The site on this target, a bacterial Immunity protein 35 domain-containing protein, posed a problem of mixed chemistry. Tryptophan, tyrosine and histidine rings lay among acidic and polar side chains, spread over strands, loops and short stretches of helix. A binder had to cover the nonpolar surfaces without stranding charges or hydrogen-bonding groups away from water.

Target sequence: MTDLLTLAFEWRKSNGYIDKGGVIVLLDYEIQGWVDLLRNPEHWEPGCIAITEDGTLYKAIGGNSYDGADRWQILEKI

Starting binder, a nanobody of 121 residues: EVQLVESGGGLVQAGGFLRLSCELRGSTFSSGVIAWFRQAPGKEREFVAGMILSDPSTEFVKGRFTISRDNAKSTVYLQMSSLKPEDTAIYFCARSRSNVFSRRPERYDYWGRGTQVTVSS

Predicted starting complex, target first:
């Protein structure tokens, strides 16, 4: 969790996405890309993590890797 | 039959820029993923940039490059700037029929023939 937040922030810093909103999507600790709004879970493999600029995390759950995920589930830090 | 036709490669001096084009033929330009990969001699293919065609607001880019599209021409562009000798590679356009994004080359169903980009110092 903390490592994912750091990865997303450093990516935004390096690529000019600070204050651009949207979400950073990661899979297995690897940045996948940036999206302007959290949507379309079916475009992502289950297990992807989307992180908003304010640090809220969502997990792509359900579905499969061929059809994509069923929904974004909000996560809570433990 | 689905075809991907790359163009725009060539020789350029370091610090220069190129725009590569990838025209999709034989399929709709409204679904699937189009991505650019590159391969330097002795290296594996490496993801460069991509776009989910049904959601063009998604941009997957590596560094100094930008990706864009022209729906009327069924074409995706890779704008490359501040080119360096290490950017020298064959650049391939690839398409997946799936709308699920992936950086892995094995997830792509169709590949263009590639276009050579050579950056001299």
């Amino acid at each position: 969790m903390t490592d994912l937040l750091t990865l997303a922030f450093e990516w935004r810093k390096s690529n000019g996405y600070i204050d651009k909103g949207g979400v950073i999507v990661l899979l297995d600790y690897e940045i996948q890309g940036w999206v302007d709004l959290l949507r379309n879970p079916e475009h992502w493999e289950p297990g992807c993590i989307a992180i908003t600029e304010d640090g809220t995390l969502y997990k792509a759950i359900g579905g499969n890797s061929y059809d994509g995920a069923d929904r974004w589930q909000i996560l809570e830090k433990i | 039959e689905v075809q991907l036709v790359e163009s725009g490669g060539g020789l350029v001096q370091a610090g220069g820029f190129l725009r590569l084009s990838c025209e999709l033929r034989g399929s709709t330009f409204s679904s699937g993923v189009i991505a650019w990969f590159r391969q330097a001699p002795g290296k594996e293919r490496e993801f460069v940039a991509g776009m989910i065609l049904s959601d063009p607001s998604t941009e997957f880019v590596k560094g100094r490059f930008t990706i864009s599209r022209d729906n009327a021409k069924s074409t995706v562009y890779l704008q490359m700037s501040s080119l360096k000798p290490e950017d020298t590679a064959i650049y391939f356009c690839a398409r997946s029929r799936s709308n699920v994004f992936s950086r892995r080359p094995e997830r792509y169903d169709y590949w263009g023939r590639g276009t050579q980009v050579t950056v001299s110092s």

Numbering ran sequentially along each chain, without an antibody scheme. All structures and outcomes here were computed predictions, and none was tested by experiment.

At the start, the binder's CDR2 met target Arg39, Asn40 and His43, while its framework Phe60 rested on target Gln32, Gly33 and Trp44. CDR3 reached from target Gln32 across His43 and Trp44 to Glu45, Ser65 and Asp67. Each variant was built on the running best and compared with it, and edits were carried forward only when a variant took its place.

## Variant 1: F101Y+R103H

The CDR3 edits F101Y+R103H left computed binding about the same. Binder Tyr101 kept the phenylalanine's backbone hydrogen bond to target His43 and its contact with Trp44, but not its contact with Gln32. Binder His103 lay against target Gln32, as arginine had, and added a hydrogen bond to its backbone. The pair was tolerated, and the starting design remained the running best.

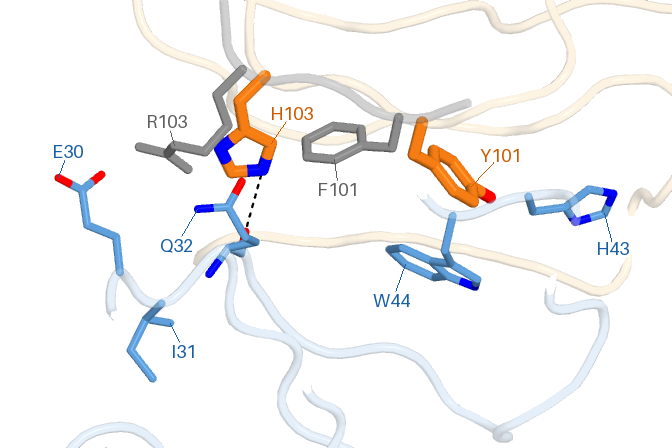
F101Y+R103H near target Gln32, His43 and Trp44, with old side chains in gray, new ones in orange and target residues in blue. Dashes in these pictures mark polar contacts in a single prediction; the discussion ignores those that don't recur across predictions.

## Variant 2: S54A+R103Y

With S54A+R103Y, the design ranked worse. In CDR2, alanine lacked the hydroxyl of binder Ser54, and the hydrogen bond to target His43 disappeared. Binder Tyr103 still touched target Gln32, and binder Val100 gained contact with target Gly68. Either the missing bond or the bulky new ring could have been responsible.

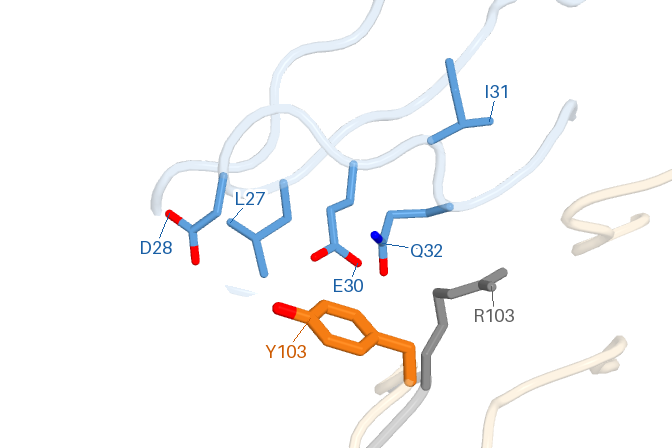
R103Y beside target Leu27, Glu30 and Gln32.

## Variant 3: V100I+R103P

V100I+R103P was expected to reduce affinity. Binder Val100 had nestled among target His43, Trp44, Glu45 and Asp67. The larger isoleucine kept Trp44 and Asp67 but traded the others for Tyr66 and Gly68. Binder Pro103 retained target Gln32, though proline restricts the backbone and may have strained CDR3. The two effects could not be separated.

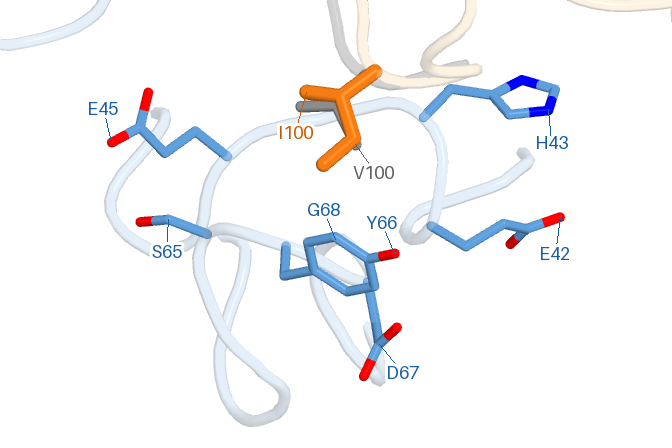
V100I among target His43, Glu45, Tyr66, Asp67 and Gly68.

## Variant 4: I52L

The CDR2 edit I52L made no appreciable difference to the ranking. Leucine leaned on target His43 just as binder Ile52 had, and binder Val100 picked up target Gly68. Both isomers apparently offered the histidine ring a suitable nonpolar surface. The edit was not kept.

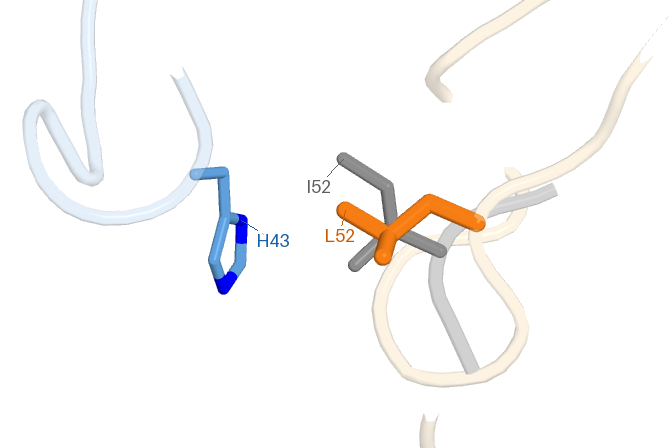
I52L next to target His43.

## Variant 5: D55S+F101L

Computed binding went down sharply with D55S+F101L. The complex could no longer be placed with confidence, so there were no new contacts to interpret. Binder Asp55 in CDR2 had formed a salt bridge with target Arg39 and a hydrogen bond with Asn40, while binder Phe101 had covered target Gln32 and Trp44. Losing either the charge or the aromatic ring might have unsettled the interface.

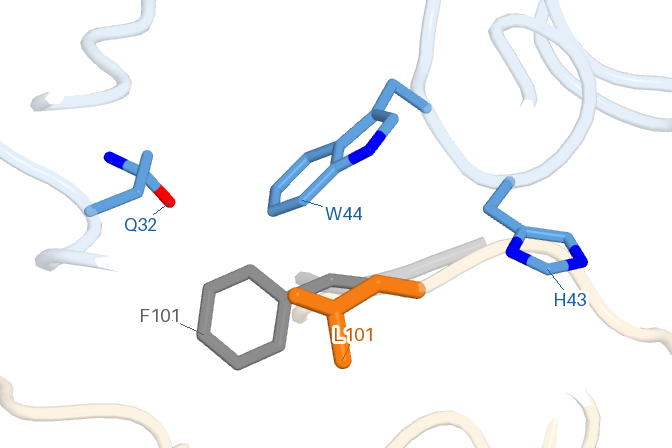
F101L with target Gln32, His43 and Trp44.

## Variant 6: V100K+S102N

V100K+S102N, both in CDR3, ranked far worse and yielded no reliable binding arrangement. Binder Ser102 had only grazed target Glu45, whereas binder Val100 had been closely surrounded. Lysine might seem suited to the nearby target acids, but its long, charged side chain was plausibly a poor replacement for a compact one beside Trp44. The asparagine's share remained unknown.

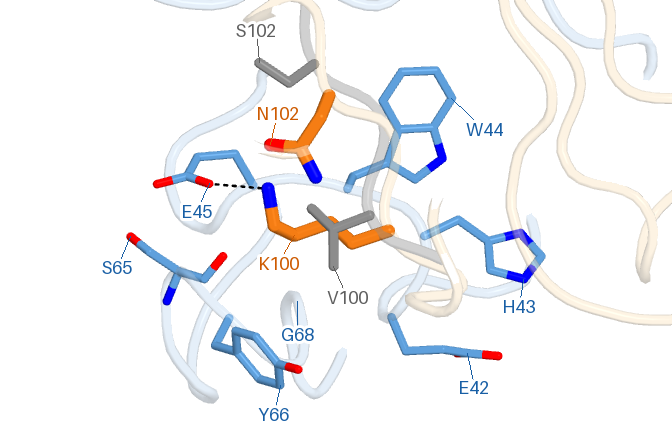
V100K+S102N near target His43, Trp44, Glu45 and Tyr66.

## Variant 7: R103I

On its own, R103I was expected to enhance affinity. Binder Arg103 had touched target Gln32 without forming a salt bridge, and isoleucine lay against both Gln32 and Glu30. A compact hydrocarbon may have suited the carbon portions of these strand residues better than a flexible, charged chain.

Elsewhere, binder Phe60 gained target Val35, and binder Val61 reached target Tyr17. Binder Asp55 exchanged its salt bridge to target Arg39 for contact with His43, and binder Phe101 left target Gln32. This variant became the running best.

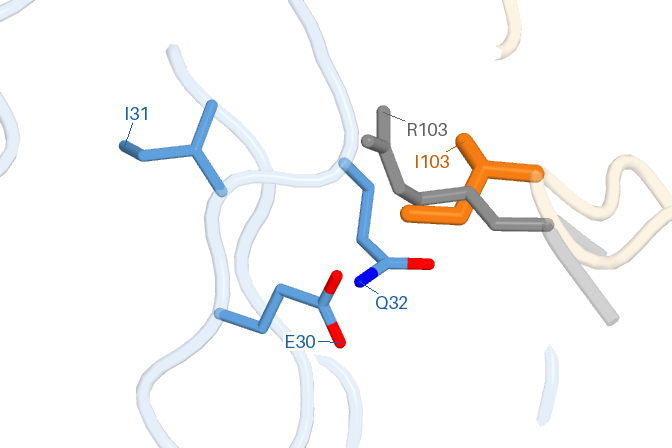
R103I against target Glu30, Ile31 and Gln32.

## Variant 8: F101G

F101G was predicted to hurt binding severely. Glycine preserved the backbone hydrogen bond to target His43 but lost the ring's packing against His43 and Trp44. Binder Phe60 also lost target Gly33 and Val35, and binder Lys62 lost target Gln32, although the salt bridge from binder Asp55 to target Arg39 returned. The ring seemed to support the neighbouring framework contacts as well as its own.

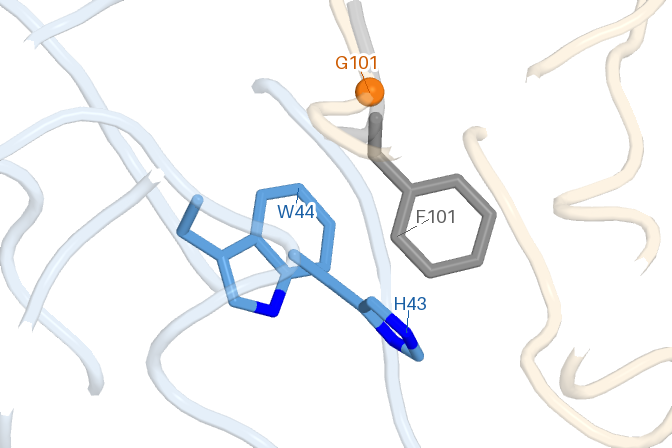
F101G beside target His43 and Trp44.

## Variant 9: I52L+D55L

Computed binding went up with I52L+D55L. Both CDR2 positions touched target His43 before and after. New contacts appeared farther along the binder, where Thr58 met target Arg39 and Glu59 formed backbone-mediated hydrogen bonds with target Asp36.

Since I52L alone had been neutral on the starting design, Leu55 was the likelier contributor, though it was never tested alone. Binder Asp55 had no salt bridge in the design being edited, so leucine may have spared the cost of holding an unpaired charge at the interface. Both edits joined R103I in the running best.

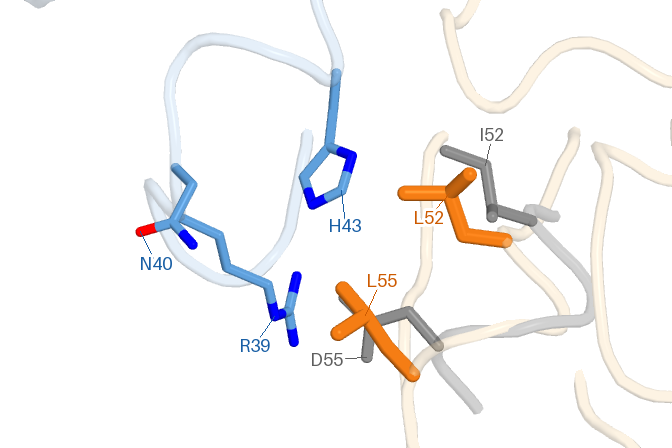
I52L+D55L near target Arg39, Asn40 and His43.

## Variant 10: N99I+F101L

The CDR3 pair N99I+F101L ranked far worse, and the binder's position became uncertain. Binder Asn99 and Phe101 had both hydrogen-bonded to target His43 through backbone atoms, with Phe101 also resting on Trp44. This was another steep fall involving leucine at 101, which suggested a need for the ring, but Ile99 could also have disturbed the loop.

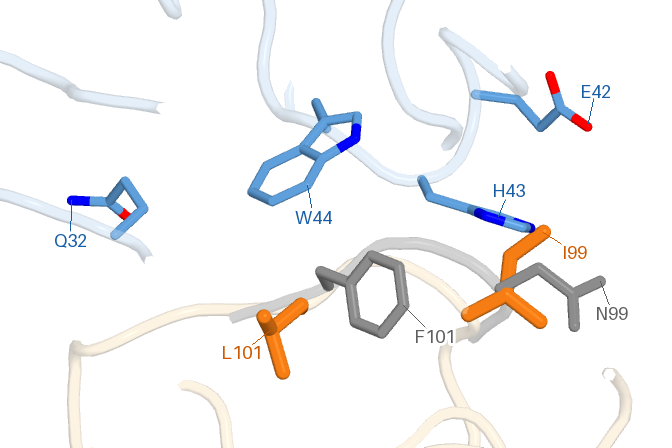
N99I+F101L with target Glu42, His43 and Trp44.

## Variant 11: E59R+R107Y

A large drop in computed binding followed E59R+R107Y. Binder Glu59 had lain against target Trp34 and Asp36 and hydrogen-bonded to the latter, whereas arginine only brushed Trp34 and Val35. In CDR3, binder Arg107 had made a salt bridge to target Glu45 and a hydrogen bond to the Ser65 backbone, and tyrosine kept neither. Binder Ser57 and Thr58 also lost target Arg39. With two anchoring regions disrupted, neither edit could be singled out.

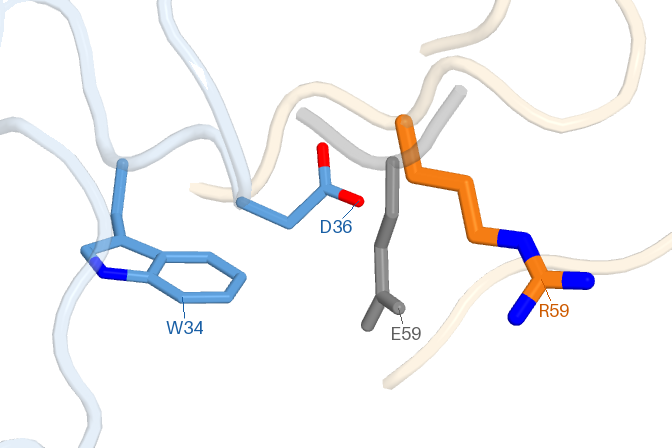
E59R beside target Trp34 and Asp36.

## Variant 12: I103Y

I103Y was expected to reduce affinity greatly. Tyrosine kept the isoleucine's contact with target Gln32 and extended to Leu27, but binder Glu59 lost its packing and hydrogen bonds with target Asp36. The large ring may have shifted the binder enough to break that distant pairing. This also made tyrosine a plausible contributor to the decline in variant 2.

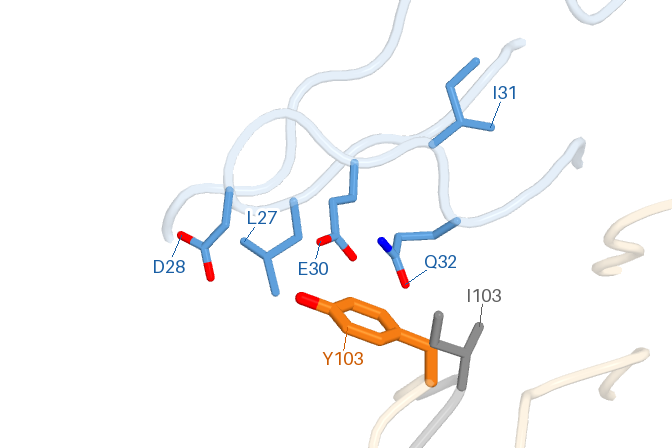
I103Y near target Leu27, Glu30 and Gln32.

## Variant 13: R107G

The design ranked far worse with R107G. Removing the binder's arginine abolished the salt bridge to target Glu45 and the hydrogen bond to the Ser65 backbone, leaving no lasting contact. Binder Thr58 lost target Arg39, and binder Glu59 lost its hydrogen bonds to target Asp36. This single edit suggested that Arg107 helped hold the wider interface in register.

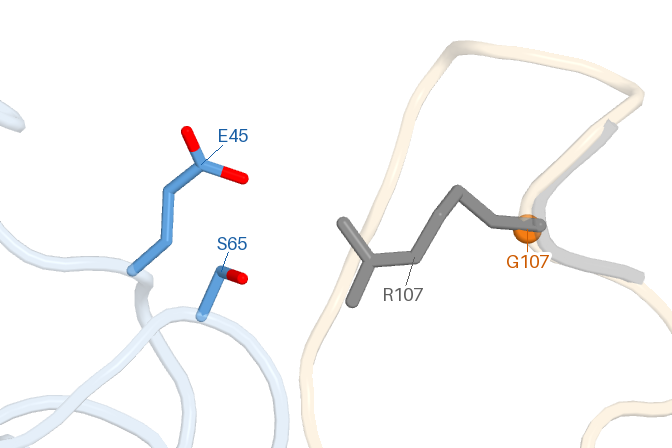
R107G with target Glu45 and Ser65.

## Variant 14: S98D

S98D, in CDR3, was expected to hurt binding. Serine and aspartate alike made only glancing contact with target Tyr66, and binder Glu59 stopped resting against target Asp36. The local contacts did not explain the result, although an added negative charge may have been unwelcome near this acidic loop.

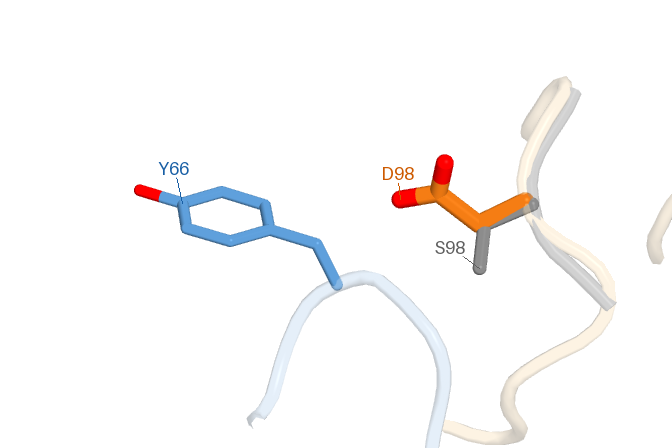
S98D next to target Tyr66.

## Variant 15: F101V

With F101V, computed binding fell steeply, and no dependable complex emerged. Valine is hydrophobic, but short and branched, and probably could not replace the broad face that binder Phe101 had presented to target Trp44. Of the replacements at this position, only aromatic tyrosine had appeared in a variant that held its rank.

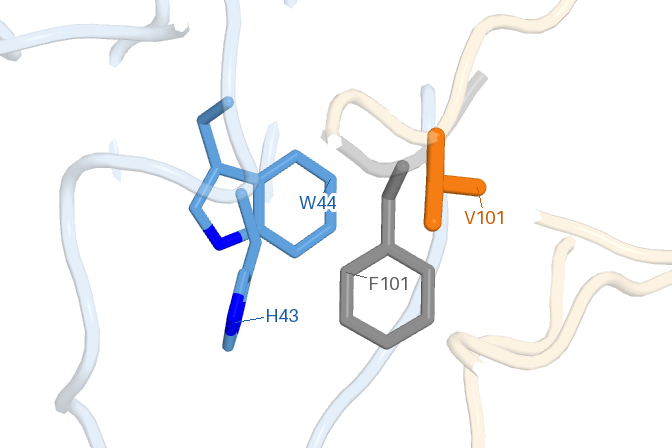
F101V beside target His43 and Trp44.

## Variant 16: L55E+R107Y

L55E+R107Y ranked much worse. Binder Leu55 had touched target His43, while glutamate found no stable partner. Binder Tyr107 lay against target Glu45 and hydrogen-bonded to it, but supplied neither the salt bridge nor the bond to Ser65. Binder Thr58 and Val61 also lost target Arg39 and Tyr17, respectively. A neutral hydrogen bond may have been a poor substitute for the charge pair, though Glu55 could have shared the blame.

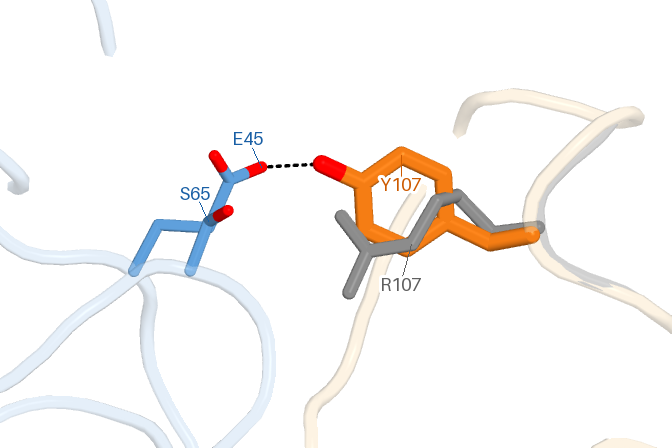
R107Y with target Glu45 and Ser65.

## Variant 17: R104K+Y108F

The CDR3 edits R104K+Y108F were expected to enhance affinity. Binder Arg104 had formed a salt bridge with target Glu45, which lysine only skimmed, and neither ring at binder position 108 made lasting contact with the target. The contacts did not explain the gain, and neither edit was tested alone. With binder Arg107 still paired to target Glu45, the additional bridge appeared dispensable. Both edits entered the running best.

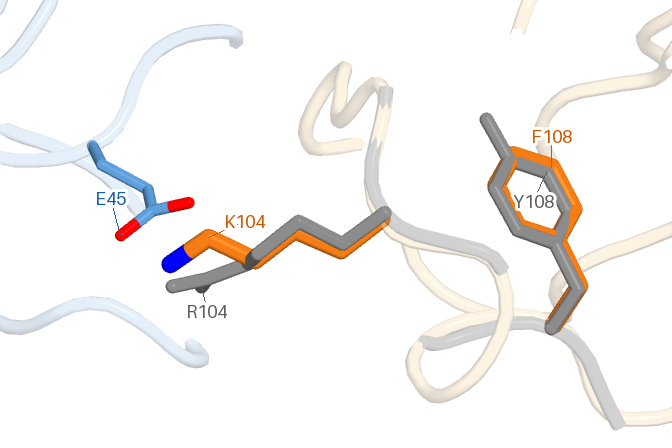
R104K+Y108F with target Glu45.

## Variant 18: L52S

Computed binding went down with L52S. Binder Leu52 had rested against target His43, which the small, polar serine scarcely reached. Binder Ser57 and Thr58 lost target Arg39, with Thr58 now meeting Val35, and binder Val100 lost target Glu45. Because isoleucine and leucine had both served here, nonpolar bulk seemed to matter more than exact branching.

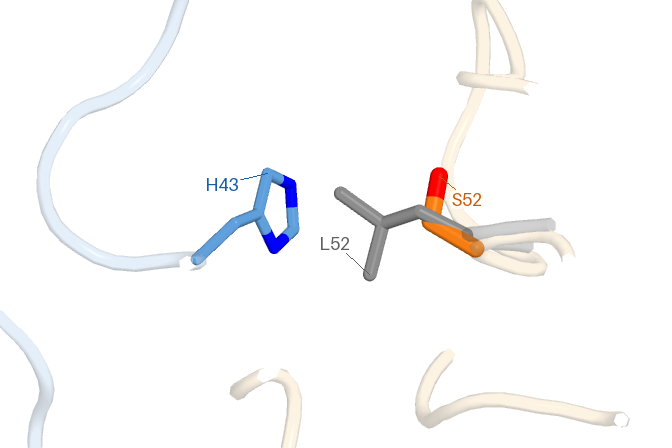
L52S next to target His43.

## Variant 19: L55Q+R107V

L55Q+R107V was predicted to hurt binding. Binder Leu55 by now only lightly touched target Arg39 and His43, and glutamine held no contact. Valine at binder position 107 gave up the arginine's bonds to target Glu45 and Ser65. Binder Ser57 and Thr58 again lost target Arg39, and binder Lys62 lost target Gly33. The decline agreed with the other replacements of Arg107, although the glutamine may have contributed.

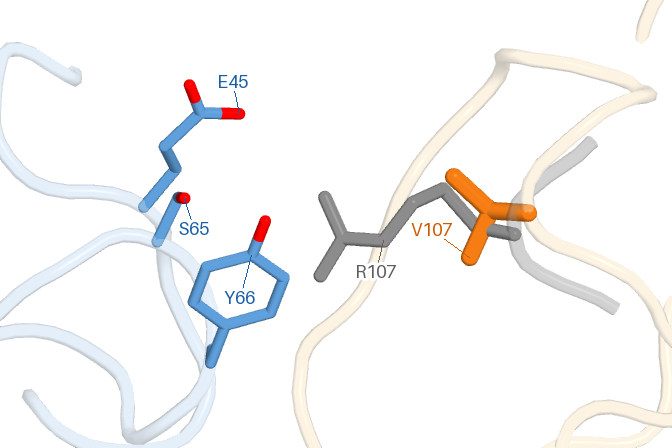
R107V near target Glu45, Ser65 and Tyr66.

## The final design

Variant 17 was the overall best, carrying I52L+D55L+R103I+R104K+Y108F. It ranked far better than the starting design, and its interface was predicted with confidence.

Final sequence: EVQLVESGGGLVQAGGFLRLSCELRGSTFSSGVIAWFRQAPGKEREFVAGMLLSLPSTEFVKGRFTISRDNAKSTVYLQMSSLKPEDTAIYFCARSRSNVFSIKPERFDYWGRGTQVTVSS

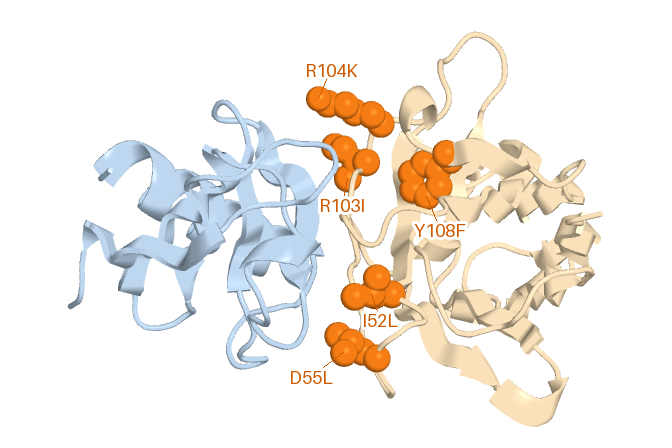
The final complex, with the target in pale blue, the binder in pale orange and side chains that differ from the start as orange spheres.

## What the predictions favored

The predictions favored a close fit around target His43 and Trp44. This meant an aromatic ring at binder position 101, a branched nonpolar side chain at 52 and, on less direct evidence, a compact valine at 100. Backbone-mediated hydrogen bonds from binder Asn99 and Phe101 to target His43 completed this patch.

On one side, the predictions favored arginine at binder position 107, which engaged both target Glu45 and the Ser65 backbone. On the other, they favored isoleucine at 103 against target Gln32. Leucine was the best-supported choice at 55, and Lys104 and Phe108 were supported only as a pair.

The binder's stretch from Ser57 to Gly63 carried the rest of the interface. Phe60 covered target Gln32, Gly33, Val35 and Trp44, Glu59 and Val61 paired with the backbones of target Asp36 and Trp34, and Lys62 formed a salt bridge with target Glu30. Most of these positions were never edited, but their contacts often slipped in poorer variants.

The predictions argued against a nonaromatic residue at binder position 101, tyrosine at 103, serine at 52, aspartate at 98 and any of the tested replacements for Arg107. They favored compact nonpolar packing and a well-placed arginine, with the backbone pairing along the target's strand left intact.